# Editing a minibinder against an SRPBCC family protein

The target was an SRPBCC family protein from Microbacteriaceae.

Target sequence: MTDIKAEADRLVADGVRSMTIERKESAAGAVLTISHVYPTGLDDLWDAIVDQQRLARWFGNVAGDFRVGGTYEVEGNATGTILTCNAPNGFSATWDFGGGTSDIRVRLAPEGDGTRLTLEHAADVPYEFYDVFGPGATGVGWDQGLLGLAAYLALDTSAPVETTEWAASVDGLAFIRATAAAWGDAAIAAGETEESARASAARTADFFSGASEPQV

Starting binder sequence: MRSLEELLEELEEVLEEFEDEDFFFVFFFMYLYLRRKARSYEDYIEEALESGDYDDEEAEEVEELFYELMMRKIEFMRKLAEELREKRRR

Predicted structure:
């Protein structure tokens, strides 16, 4: 039937990941896009991504004013301002992390018996970070959140998966490696050399998993 | 005996070692991520204890697992710093 591992495998296999990269003077402008079909209706998925109590079950503790011009905070993570909102179809917001500003856009659309969620994250990646982890490192973080959403919808989980002991398990670490590799593939498709993309993806996987040596 | 405060102190020491390096931002973003994870792990364990999902022994086992994972990530940061310094010195 289904469990967290099954949902993780599904997100790895069925998630659609792409990126664009624009090299600038001091940073690379990277737009990462991931989309996945969730097995629930449009209105329910919208409620899951905007309701504070539901968000706490899969993403984190979010406070603030969920309206255009309103500010929000994801506890210990990011702050931002809602830029656009077209409920139940999507929203966009700034995403301010560590003094760096970026943008997210979430779109929802019916697809088959479910709803496709598309997340875009647009940020300038300083070259010292880019040269180590590549353009796809934040994508692994988004995959962890989107796994949390999948697990929440399928299993009624009580906490974001990335904060649970499952995330530290063999299966959780394998998910990290698989999604890092998938973002490496997206980087290659966006024009990065295979050598560079593979090295960056491996380093990203090693950091997120806590491994200091490459895994085979 | 292992605590969020101990992890945060270790993380801050690592960050301070690199504050004058031109690769500082790499470690600043890793620091922010790990700080968030440490807080999240403690919150998860606290909620599991309060709800009765874990007894004290189970919570201690899970806390030790999280602590070891976090320390391995800090070791990754130190090894990465050594690698970056070596590349810049040639």
């Amino acid at each position: 039937m289904t469990d967290i591992k099954a949902e993780a495998d599904r997100l790895v296999a069925d998630g659609v990941r792409s990126m664009t990269i624009e090299r600038k003077e001091s940073a690379a402008g990277a737009v990462l896009t991931i989309s996945h079909v969730y097995p629930t209706g449009l209105d329910d998925l919208w409620d899951a991504i905007v309701d504070q109590q539901r968000l706490a079950r899969w993403f984190g503790n979010v406070a603030g004013d969920f309206r255009v011009g309103g500010t929000y905070e994801v506890e210990g993570n990011a702050t931002g301002t809602i830029l656009t909102c077209n409920a139940p179809n999507g929203f966009s917001a700034t995403w301010d992390f560590g003094g760096g500003t970026s943008d997210i856009r979430v779109r929802l659309a019916p697809e088959g018996d479910g709803t496709r969620l598309t997340l875009e994250h647009a940020a300038d990646v300083p070259y010292e970070f880019y040269d180590v982890f590549g353009p796809g490192a934040t994508g692994v973080g988004w995959d962890q959140g989107l796994l949390g959403l999948a697990a929440y919808l399928a299993l009624d989980t009580s906490a974001p998966v990335e904060t649970t002991e499952w995330a530290a398990s063999v299966d959780g670490l394998a998910f990290i490696r698989a999604t890092a590799a998938a973002w490496g593939d997206a980087a290659i498709a966006a024009g990065e050399t295979e050598e560079s993309a593979r090295a960056s993806a491996a380093r990203t996987a090693d950091f997120f998993s806590g491994a200091s040596e490459p895994q085979v | 005996m292992r605590s969020l405060e101990e992890l945060l102190e270790e993380l801050e020491e690592v960050l301070e070692e690199f504050e004058d390096e031109d690769f500082f931002f790499v470690f600043f973003f890793m620091y922010l991520y790990l700080r968030r994870k440490a807080r999240s792990y403690e919150d998860y364990i606290e909620e599991a204890l309060e709800s009765g999902d874990y007894d004290d022994e189970e919570a201690e086992e899970v806390e030790e697992l999280f602590y070891e994972l976090m320390m391995r990530k800090i070791e990754f940061m130190r090894k990465l710093a050594e690698e970056l310094r070596e590349k810049r010195r040639r």

Every structure and binding outcome described here was computed, and none was measured.

## D to Y at position 22 and Y to T at position 44

The first mutant changed binder D22, a loop residue that grazed target E128, and Y44, which lay in the binder's second helix against target A159 and T164. Carrying both edits, the binder was predicted to be far weaker than its parent, the starting design.

No reliable bound structure emerged. Threonine may have been too short to replace the tyrosine ring, but the two edits could not be judged separately.

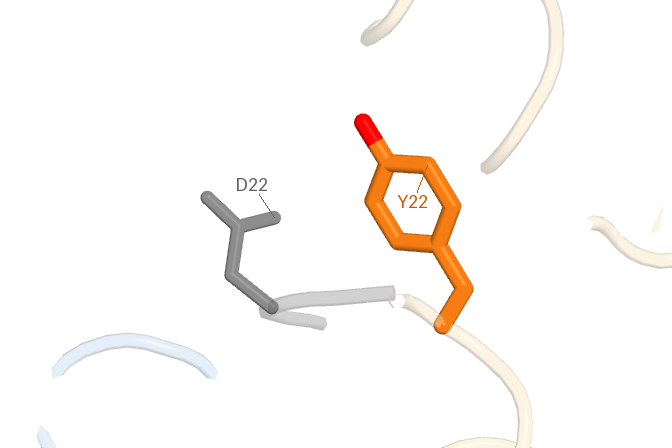
D to Y at position 22, overlaid on the parent's pose, with the old side chain gray and the new one orange; target residues, blue in these close-ups, are too distant to appear. The close-ups each come from a single predicted structure, whose polar contacts are dashed; a bond that most other predictions lack is treated as absent in the text.

## F to W at position 76

Binder F76, in the third helix, rested against target F133, R203, D206 and F207. Enlarging it to tryptophan badly hurt predicted binding.

W76 kept those neighbors and reached target E213 and P214, but the binder shifted, and its L32 lost contact with target F97. The larger ring probably could not fit without displacing other parts of the interface.

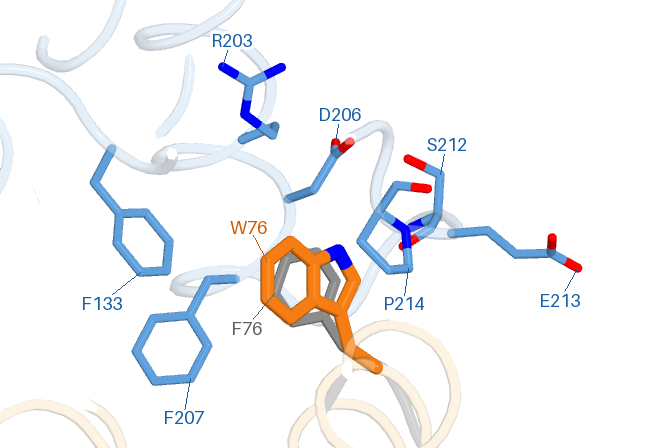
F to W at position 76, with target F133, R203, D206, F207 and S212 to P214.

## L to Q at position 32 and D to K at position 53

Binder L32, in the second helix, leaned on target F97, while the binder's loop residue D53 had no stable partner on the target. Following these edits, predicted binding was enhanced, and the mutant became the parent.

Neither new side chain held a consistent target contact. Elsewhere, binder F25 gained target F129 and binder F28 gained target G99, while binder V26 left target E128 and binder R36 lost its salt bridge to target E162. The helix may have settled more favorably, but the contacts did not clearly explain the gain.

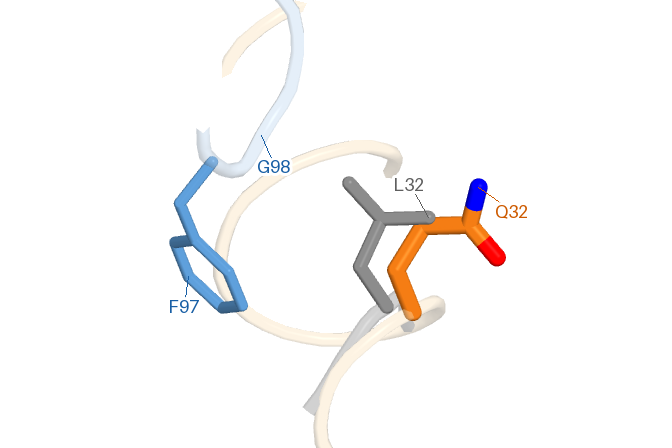
L to Q at position 32, with target F97 and G98.

## F to E at position 28

In the binder's second helix, F28 covered the target's loop residues G98 and G99. With glutamate there, the binder was expected to bind about as well as the parent, which was retained.

E28 only brushed target G98. Binder F25 and V26 gained contacts around target P126, E128 and F129, while binder E83 lost its salt bridge to target R203. The ring at position 28 appeared dispensable, perhaps because its neighbors compensated.

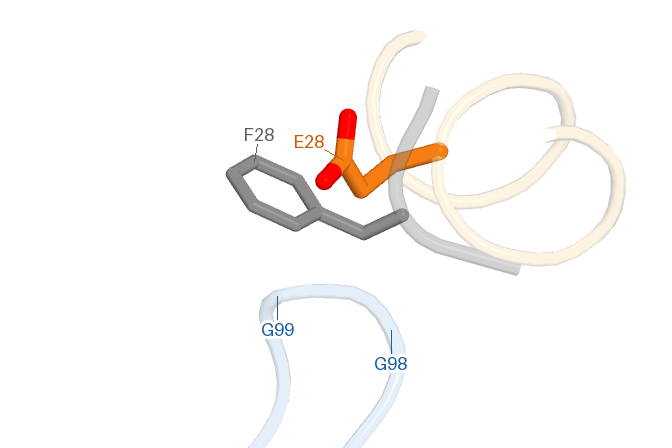
F to E at position 28, with target G98 and G99.

## F to R at position 24 and Y to I at position 44

Binder F24, in the second helix, skimmed target G98 and G99. Binder Y44 now lay against target A159, T163 and T164 and hydrogen-bonded to E165. Together, the edits severely hurt predicted binding.

The mutant had no dependable docked position. Isoleucine lacks both the flat ring and the hydroxyl of tyrosine, a plausible cause, although the arginine could also have contributed.

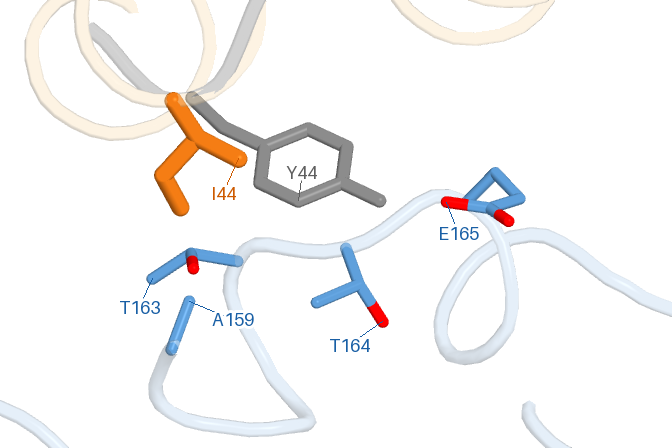
Y to I at position 44, overlaid on the parent's pose, with target A159, T163, T164 and E165.

## R to F at position 36

Binder R36, in the second helix, lay against target G76 and N77, no longer paired with target E162. Following the edit, modelled binding was enhanced, and this mutant became the parent.

F36 covered the same residues. Binder F25 and V26 added contacts around target P126, E128 and F129, while binder L65 and F66 left target A168. Glycine leaves its backbone exposed, so a flat ring probably suited this patch better than a flexible, charged side chain without its salt bridge.

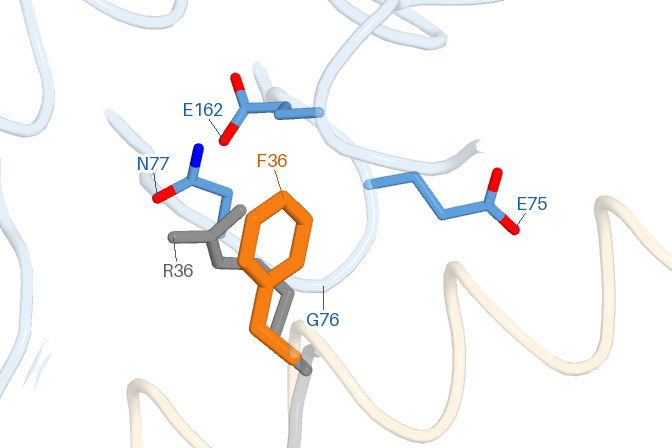
R to F at position 36, with target E75, G76, N77 and E162.

## F to Q at position 36 and Y to D at position 54

Binder F36 sat over target G76 and N77, and Y54, in a binder loop, hydrogen-bonded to target E165. Carrying these edits, the binder was predicted to be much weaker than the parent.

It could not be placed on the target with confidence. Glutamine gave up the ring at position 36, and aspartate may have brought a repelling charge near target E165. Either could have been responsible.

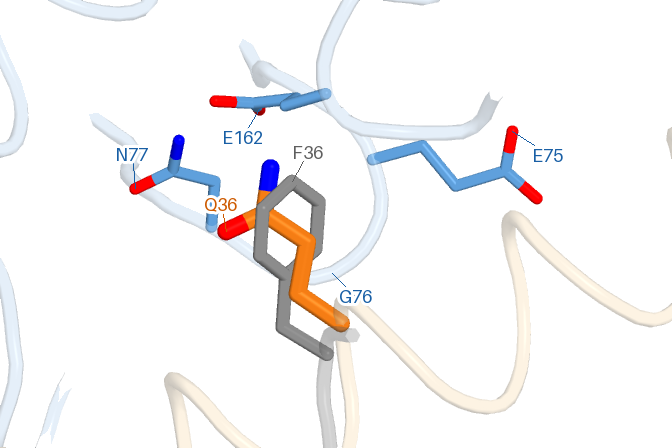
F to Q at position 36, with target E75, G76, N77 and E162.

## K to R at position 79

Binder K79, in the third helix, made only glancing contact with target S212. Replacing it with arginine did not appreciably change predicted binding, and the lysine stayed.

R79 hydrogen-bonded to the backbone of target S212 and lay against E213 and P214. This stretch near the end of the target chain may be too mobile or exposed for extra contacts to be worth much.

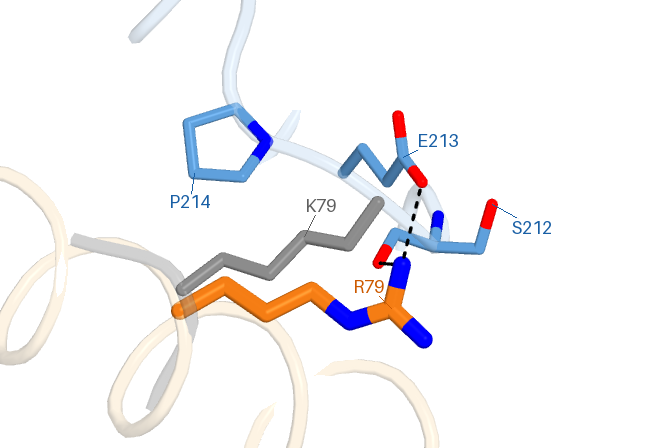
K to R at position 79, with target S212, E213 and P214.

## F to Y at position 66

Binder F66, also in the third helix, pressed against target T164 and E165. Following the edit, computed binding was essentially unaltered, so the parent stood.

Y66 stayed against target T164 and hydrogen-bonded to the backbone of T163 and E165. Binder L65 regained target A168, but binder S40 lost target T163, and binder Y41 and L69 lost target A167. The new bonds may merely have repaid these losses and the cost of taking a hydroxyl out of water.

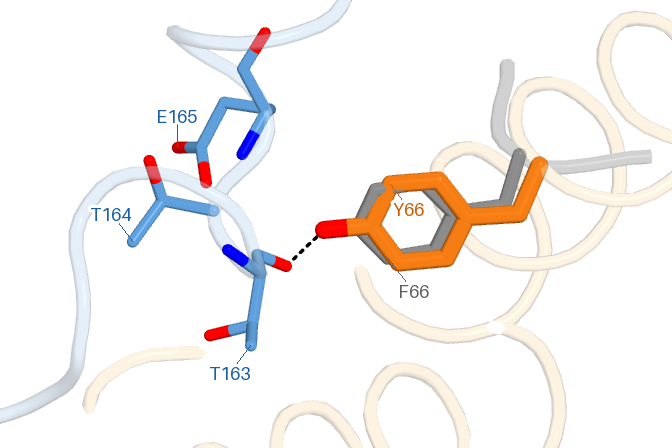
F to Y at position 66, with target T163, T164 and E165.

## V to F at position 26 and F to W at position 76

Binder V26, in the second helix, touched target E128 and F129, while binder F76 sat among target F133, R203, D206 and F207. With both enlarged, the binder was predicted to be weaker than the parent.

F26 extended to target V132 and F133. W76 kept target F133 and F207 but traded R203 and D206 for E213, P214 and a hydrogen bond to the S212 backbone. Binder F25 lost target F129. Tryptophan was the likelier culprit, given its earlier result alone, though the effect of F26 remained unknown.

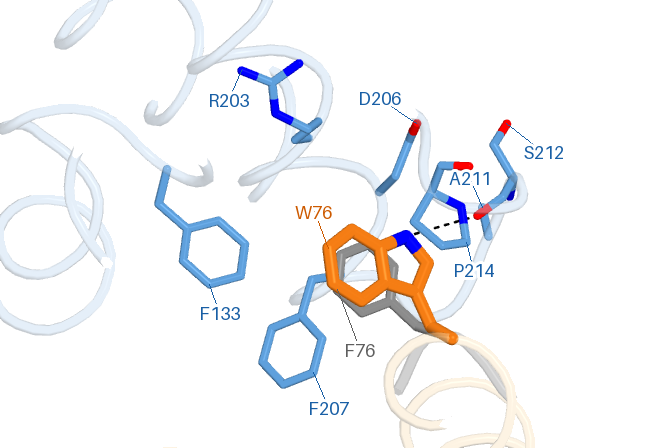
F to W at position 76, with target F133, R203, D206, F207, A211, S212 and P214.

## F to N at position 25 and Y to D at position 44

Binder F25, in the second helix, nestled among target G99, P126, E128 and F129, its backbone hydrogen-bonded to E128. Binder Y44 still spanned target A159, T163 and T164 and bonded to E165. These edits hurt predicted binding greatly.

N25 held only a hydrogen bond to target E128, and D44 scarcely reached target A159 and T163. Binder Y54 also lost its bond to target E165. Losing aromatic packing at both sites probably explained the drop. Every mutant lacking Y44 had fared very poorly, although each carried a second edit.

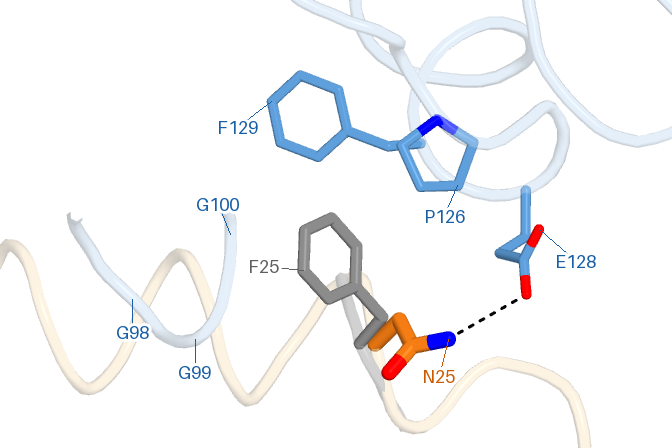
F to N at position 25, with target G98 to G100, P126, E128 and F129.

## D to W at position 22 and K to Q at position 73

Binder D22 still only grazed target E128. Binder K73, in the third helix, hydrogen-bonded to the backbone of target F208 and lay against G210. Following the two edits, predicted binding was enhanced, and the mutant became the parent.

W22 packed against target E128, while Q73 bonded to the backbone of target F207 and F208 and rested on F207. Binder Y44 and V62 gained packing against target E165, and binder F66 regained target A168, though contacts with target A167 were lost. Removing an acid near E128 and fitting an amide to the target backbone could each have helped. The tolerance of tryptophan also suggested that the first mutant had suffered more from losing Y44 than from a ring at position 22.

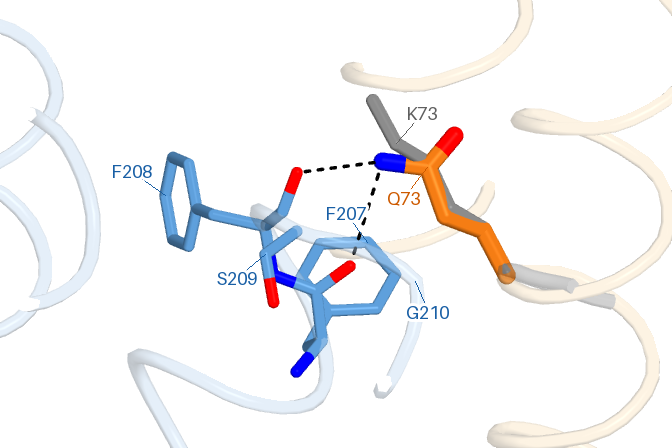
K to Q at position 73, with target F207, F208, S209 and G210.

## V to L at position 26 and Y to F at position 54

Binder V26 now touched target E128, F129 and F133, and binder Y54 hydrogen-bonded to target E165. Carrying both edits, the binder was predicted to be no different from the parent, which was kept.

L26 added target V132, but binder W22 lost target E128 and binder F25 lost target F129. F54, without a hydroxyl, hardly met target E165. Gains and losses may have cancelled, and the hydrogen bond from position 54 did not seem essential.

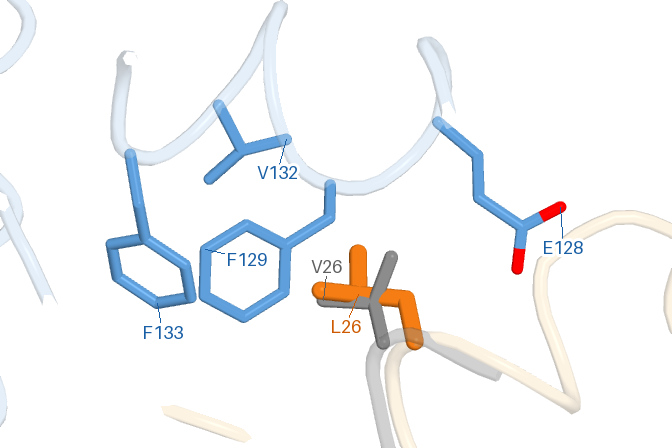
V to L at position 26, with target E128, F129, V132 and F133.

## Q to D at position 32

In the current parent, binder Q32 had settled against target F97 and G98. Aspartate made no real difference to predicted binding and was not carried forward.

D32 left target F97 but lay against G98 and hydrogen-bonded to its backbone, while binder Y33 picked up F97. The position seemed to accept either polar residue, perhaps because nearby rings could cover F97.

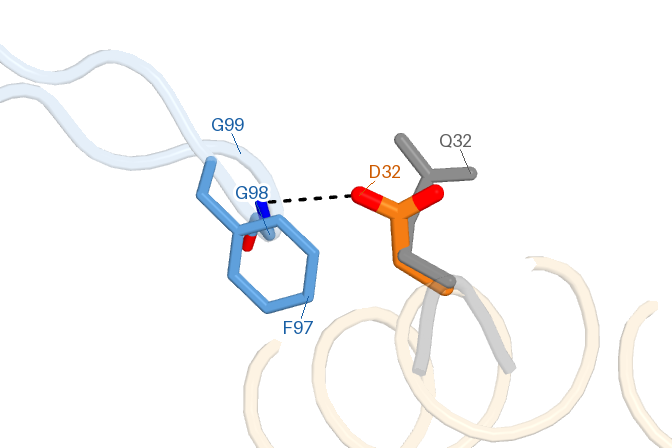
Q to D at position 32, with target F97, G98 and G99.

## F to E at position 28 and S to G at position 40

Binder F28 covered target G98 and G99, and S40, further along the same helix, touched target T163. Following these edits, modelled binding was about the same, and the parent remained.

E28 kept target G98, while G40 made only faint contact with target T163. Binder Q32 formed hydrogen bonds to the backbone of target G76 and N77, but binder V62 and F66 lost target E165 and A168, respectively. Both edited positions appeared forgiving, in agreement with the earlier glutamate at position 28.

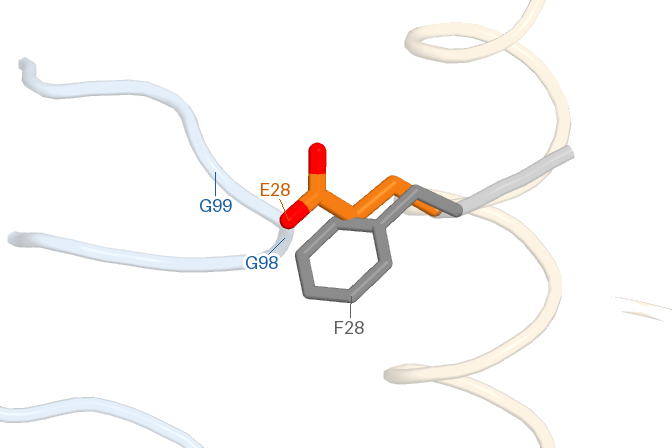
F to E at position 28, with target G98 and G99.

## The resulting design

The best design carried D to W at position 22, L to Q at position 32, R to F at position 36, D to K at position 53 and K to Q at position 73. It was predicted to bind far better than the starting design, with a confidently modelled interface.

Final binder sequence: MRSLEELLEELEEVLEEFEDEWFFFVFFFMYQYLRFKARSYEDYIEEALESGKYDDEEAEEVEELFYELMMRQIEFMRKLAEELREKRRR

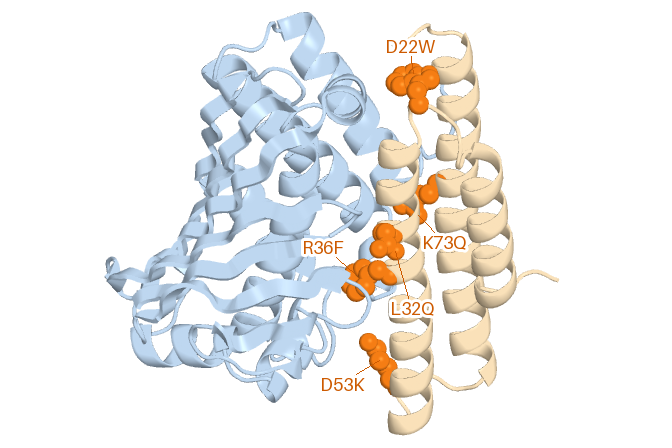
The final complex, with the target pale blue, the binder pale orange and the side chains that differ from the start as orange spheres.

## What the predictions favored

The predictions favored a hydrophobic core in which binder F25, V26, F29, M30, Y33, L34 and F76 covered target F97, F129, F133, F207 and F208, though several of these binder residues were never varied. Position 76 preferred phenylalanine to the bulkier tryptophan, and position 36 preferred it to arginine over target G76 and N77. These were the clearest preferences, because each was tested alone.

Paired edits supported keeping Y44 against target A159 and T163 to E165, and less firmly the ring of F25. They also favored W22 beside target E128 together with the amide of Q73 at the target's F207 and F208 backbone. Binder K37 retained its salt bridge to target E162, but was untested.

Positions 28 and 32 tolerated polar or acidic side chains, and extra hydrogen bonds from positions 66 and 79 brought no predicted gain. The edits to avoid were enlarging F76 and, on less direct evidence, replacing the rings at positions 25, 36, 44 and 54 with polar or smaller side chains.